Q: A phenylalanine sits on a helix of the oxalurate catabolism protein HpxZ, in a site it shares with alanines and several arginines. I have a 65-residue minibinder for that site.

Target: MNTEEINRPDVLDAVTAAFNRYEQALTGNDIAVLDALFWHDARTVRLGAGENLYGIDEIRAFRAARPSAGLDRTLQNTVITTFGDAFAVCSTEFTRAGTEKIGRQQQTWVKFPSGWRIVAAQVSLMS

Starting binder: QPLASGLSYDELVRRARRRFDRLERQIKREARRQLRARGLAGTPQGPEALAAIIEQLSAETFVIN

How are its variants judged?

A: Each is compared with the running best, initially the starting binder. The structures, and every verdict on whether binding rises, falls or holds, are computed rather than measured.

Q: Binder L12, in the first helix, rests against target D57 and E58. Should I worry that L12R might wreck binding?

A: No, predicted binding is about the same. The arginine still touches D57 and forms a salt bridge with E58, while binder Y9 loses contact with target A61. Gain and loss may cancel, and L12 stays.

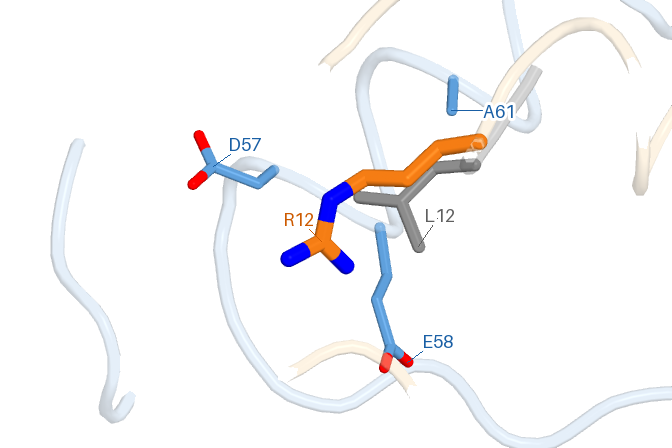
L12R beside target D57, E58 and A61, with the old side chain gray, the new one orange and target residues blue. Only one of the repeated predictions is pictured each time, with dashes for its possible hydrogen bonds; a bond that most other predictions lack is treated as absent in the text.

Q: The binder's last residue, N65, hydrogen-bonds to target R46 and, through its backbone, Y22, and touches Q105 and V123. Is N65Y better, worse or a tie?

A: A predicted tie, so it is not kept. The tyrosine spreads over target R46, L47, G48, Q105 and A121 through V123, and hydrogen-bonds to the L47 backbone. Covering more surface apparently isn't enough here.

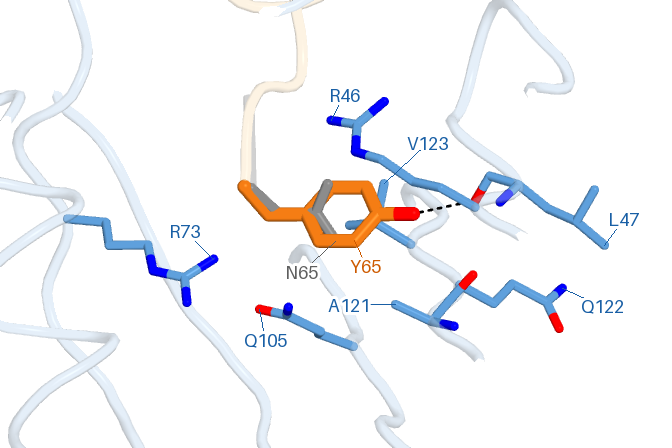
N65Y among target R46, L47, Q105 and V123.

Q: Binder P2, in the opening loop, has no steady target contact. Does P2K do anything to binding?

A: Not really, it is computed to be neutral. The lysine reaches target Y54, but that contact may be too peripheral to matter. P2 stays.

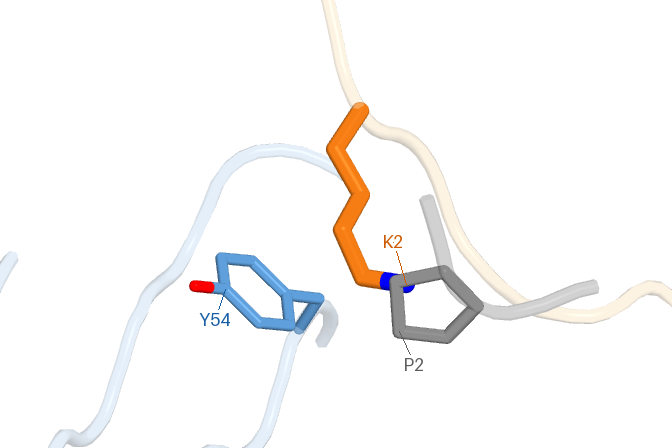
P2K near target Y54, with the old binder laid onto the new pose.

Q: Binder F20, in the first helix, lies against target F62, A65, R66 and P67. My colleague expects F20M to bind more poorly. Is that so?

A: Yes, far more poorly in the prediction, and it is dropped. The variant cannot be placed reliably on the target, so its contacts are unknown. A flexible methionine plausibly cannot replace the broad, rigid ring.

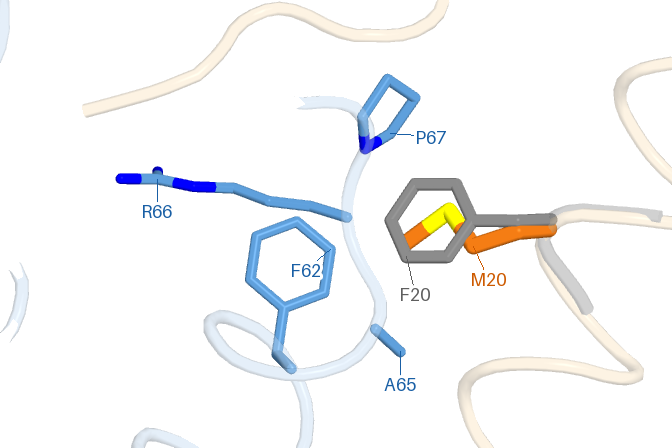
F20M beside target F62, A65, R66 and P67.

Q: Binder S58, in the second helix, has no steady contact, while I64 in the tail touches target L26 and L71. Is S58P/I64V deleterious?

A: Yes, it is predicted to be severely so, and neither mutation is kept. No trustworthy binding arrangement emerges. Proline may disrupt the helix and valine may fall short of the target leucines, but their effects cannot be separated.

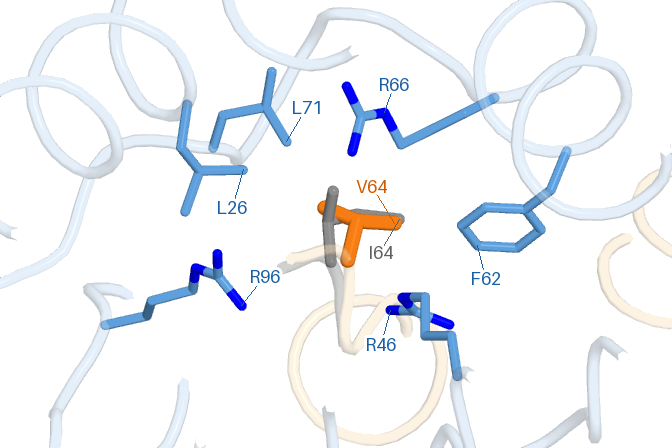
I64V among target L26, F62, R66 and L71.

Q: Binder Q56, in the second helix, only grazes target G98. Is Q56N likely to make the binder stickier?

A: No, predicted binding is essentially unchanged. The asparagine hydrogen-bonds to the G98 backbone, and binder F62 gains contact with target P67. The new bond may merely replace one to water. The starting binder remains the running best.

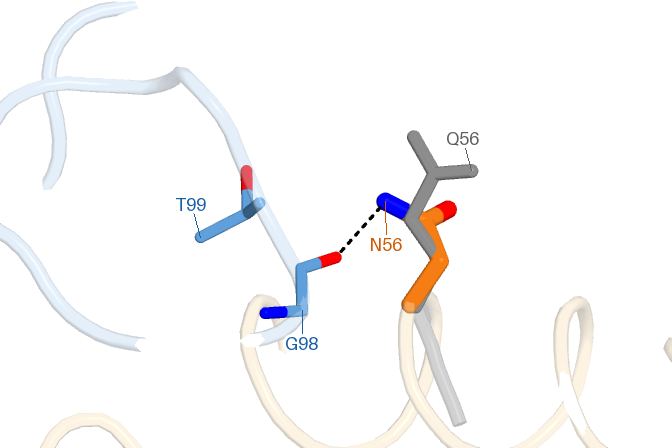
Q56N beside target G98 and T99.

Q: L12V/F20L changes the binder leucine against target D57 and E58 and the ring against target F62, A65, R66 and P67. Should I worry about binding?

A: Yes, it is predicted to worsen, so the pair is dropped. Valine keeps both neighbors, but the new leucine misses P67. The binder shifts: its opening loop gains contacts with target D57 and A42, while its Y9 leaves target R60 and A61 and its V13 leaves A61. The smaller side chains may seat the helix differently, though neither can be blamed alone.

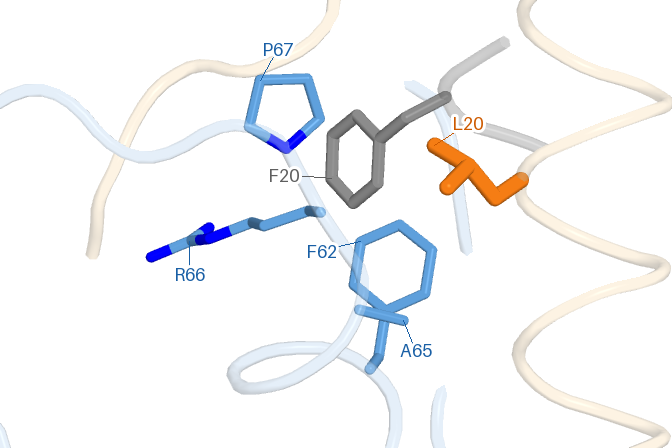
F20L beside target F62, A65, R66 and P67.

Q: Back to binder N65, next to target Y22, R46, Q105 and V123. How would you tag N65D: better, worse or tie?

A: Better, by prediction, and it becomes the running best. Aspartate keeps the Y22 and V123 contacts, forms a salt bridge with R46 and hydrogen-bonds to Q105. Binder F62 also meets target P67. A negative charge probably suits this arginine-rich pocket in a way that tyrosine's bulk does not.

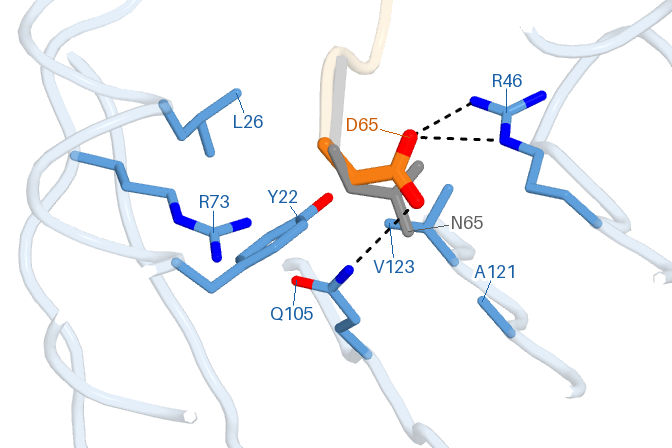
N65D among target Y22, R46, R73 and Q105.

Q: In this running best, binder P2 touches target Y54, and A16 in the first helix just brushes target A61 and A65. Does P2R/A16L do anything?

A: Yes, it strengthens modelled binding, and both mutations carry forward. The arginine has no steady contact, while the leucine settles against target F62 and A65. Binder L3 and S5 gain contacts with target E58, although binder V63 loses target F94. Filling a hydrophobic gap is a plausible reason, but A16L is not tested alone.

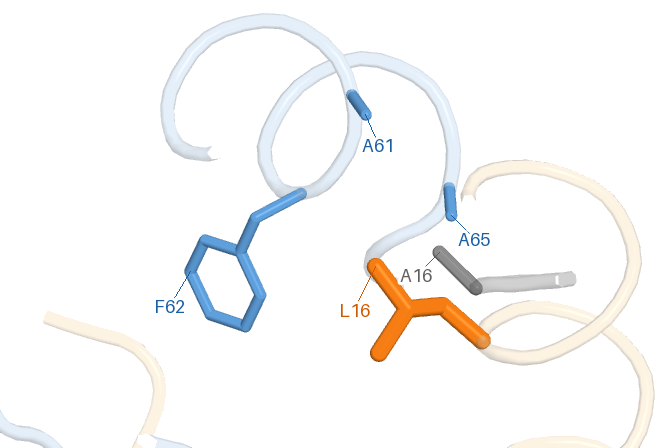
A16L beside target A61, F62 and A65.

Q: Binder Y9, in the first helix, leans on target R60 and A61. Is my colleague justified in expecting Y9K to bind more poorly?

A: Yes, the prediction agrees, and Y9 stays. Lysine only skims target D57, R60 and A61. It lacks the ring's flat surface, and its charge may be unwelcome beside R60.

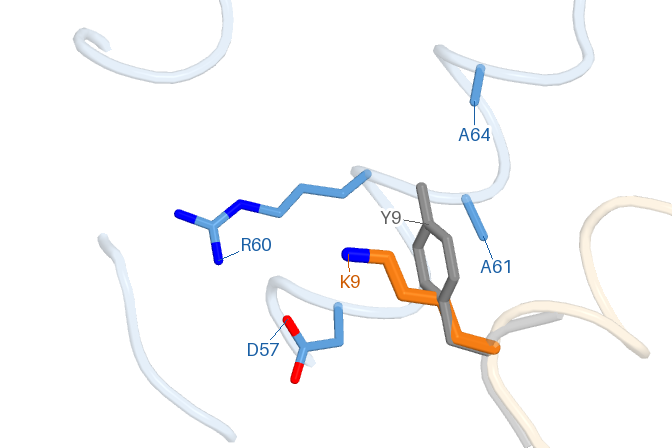
Y9K near target D57, R60, A61 and A64.

Q: Binder V63, in the tail, sits against target A49 and L125. Is V63W deleterious?

A: Yes, it is computed to be, so V63 stays. Tryptophan keeps those neighbors and adds target F94, K101 and G103, but binder E55 loses target G98. The large ring may push the second helix out of its preferred position.

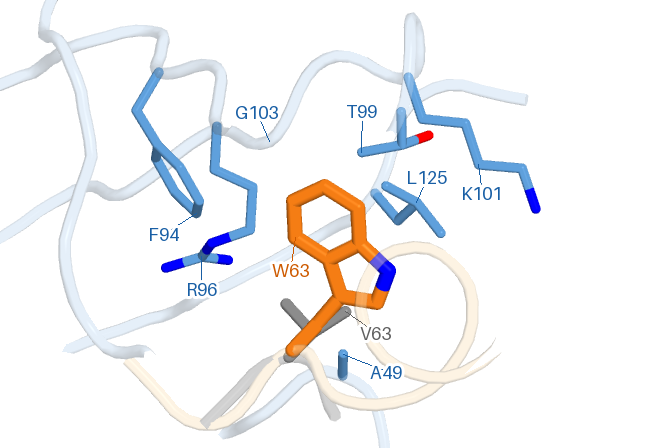
V63W among target A49, F94, K101, G103 and L125.

Q: Binder L3, in the opening loop, contacts target E58. Is L3Y likely to make the binder stickier?

A: No, it is expected to be less sticky and is not kept. Tyrosine hardly reaches E58, although binder R2 gains target Y54 and binder L16 gains target A61. Leucine may simply fit more closely beside E58.

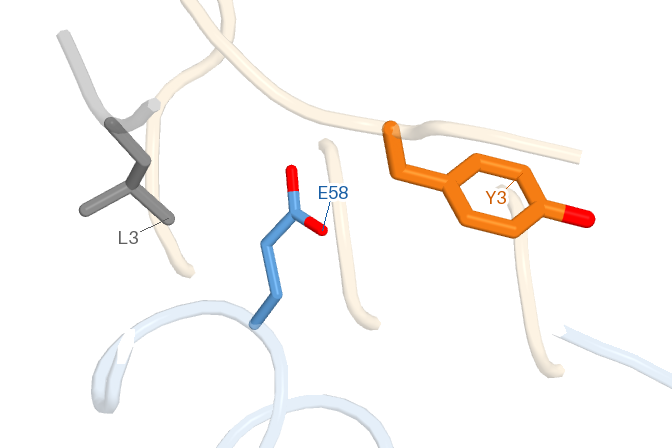
L3Y near target E58, with the old binder laid onto the new pose.

Q: L3Y/L16T replaces that same leucine by target E58, along with binder L16 against target F62 and A65. Might that wreck binding?

A: Yes, predicted binding is far worse, and both leucines stay. Threonine still touches F62 and A65, but tyrosine has no steady contact, and binder A4 and S5 lose their hydrogen bonds to E58. The drop exceeds that of L3Y alone, suggesting that small, polar threonine adds harm on this hydrophobic patch.

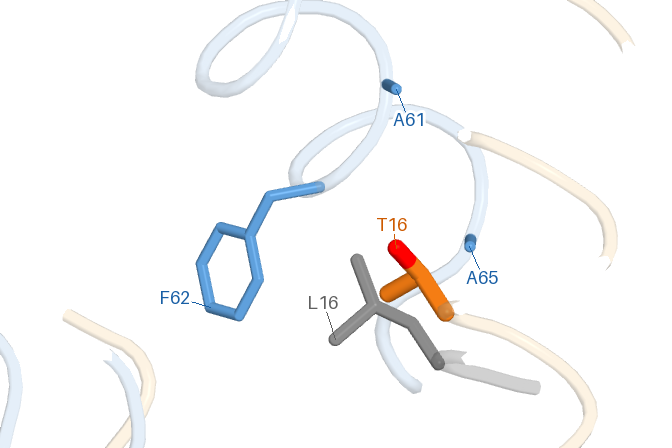
L16T beside target A61, F62 and A65.

Q: Binder R19, in the first helix, lies against target G50, hydrogen-bonds to its backbone and forms a salt bridge with target E51. The binder's own F62, in the tail, touches target P67. Is R19K/F62D better, worse or a tie?

A: Worse, as modelled, so it is dropped. Lysine keeps both polar links but loses the close fit against G50. Aspartate lies by target A49 and L125. Binder E55 and I64 lose target G98 and R66 respectively, while the binder's D65 backbone gains a bond to target R46. A charge among nonpolar neighbors may be costly, but either mutation could be responsible.

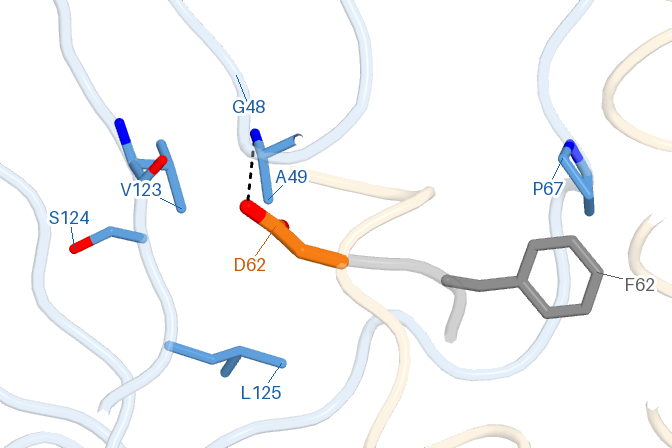
Binder F62D near target A49, P67 and L125.

Q: Binder E55, in the second helix, rests on target A97 and G98, and binder F62 on target P67. Does E55L/F62I affect binding at all?

A: Yes, it strengthens predicted binding and becomes the running best. Leucine keeps both contacts, isoleucine only grazes P67, and binder L3 gains target D57. Leucine may suit the uncharged alanine and glycine better than glutamate does, though the credit belongs to the pair.

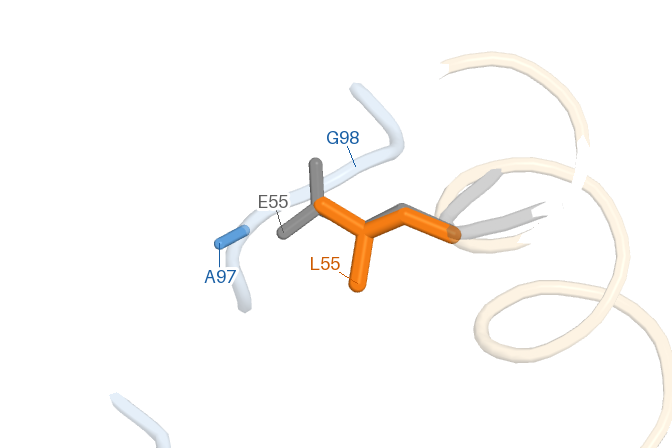
E55L beside target A97 and G98.

Q: Binder R19 engages target G50 and E51, and binder L55 covers target A97 and G98. My colleague expects R19T/L55I to bind more poorly. Do you agree?

A: Yes, computed binding is weaker, and the pair is not kept. Threonine makes no steady contact, and isoleucine scarcely meets A97 and G98. Threonine probably lacks the reach and charge for E51, and isoleucine's branching may fit less well. Their shares are unresolved.

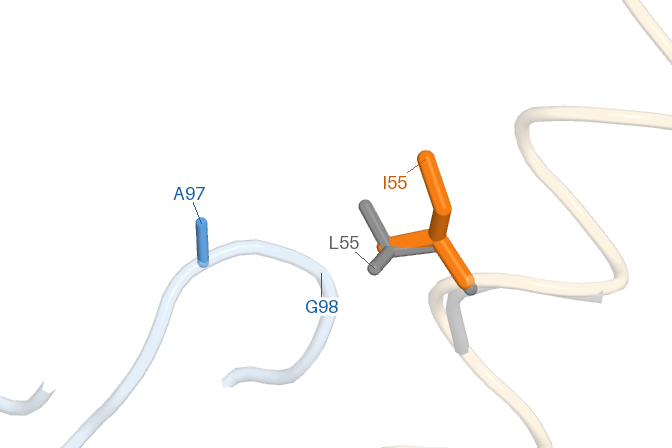
L55I beside target A97 and G98.

Q: Which design comes out best overall?

A: The one carrying P2R/A16L/E55L/F62I/N65D. It is predicted to bind far better than the start, with a confidently modelled interface.

Final binder: QRLASGLSYDELVRRLRRRFDRLERQIKREARRQLRARGLAGTPQGPEALAAIILQLSAETIVID

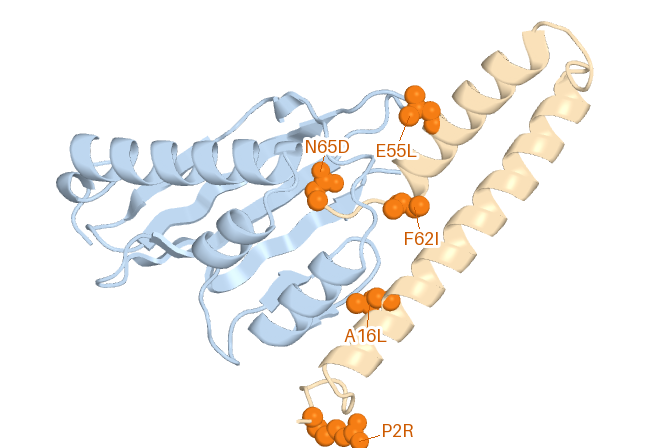
The final complex, with the target pale blue, the binder pale orange and side chains that differ from the start as orange spheres.

Q: What does this target want from a binder?

A: The predictions favor a hydrophobic first-helix face against target A61, F62, A65 and P67: aromatic rings at binder positions 9 and 20 and leucine at 16, supported by L12 and V13. Beside it, they favor a long, positive arginine at 19 reaching target G50 and E51, with binder L3 and S5 holding target E58.

Further along, they favor leucine at binder position 55 on target A97 and G98, a gain seen only together with isoleucine at 62. The tail does best with compact V63 against target A49 and L125, I64 against target L71, and an acidic last residue. Binder D65 pairs with target R46 at first but with R73 and R96 in the final model, so the basic pocket is more certain than any one partner.

They argue against methionine at binder position 20, lysine at 9, and bulky rings at 3 or 63. Threonine at 16 or 19, aspartate at 62, and proline at 58 with valine at 64 also look unfavorable, though only combined variants show this. Extra contacts alone earn little in these predictions, which favor side chains matched to their patch in size and charge.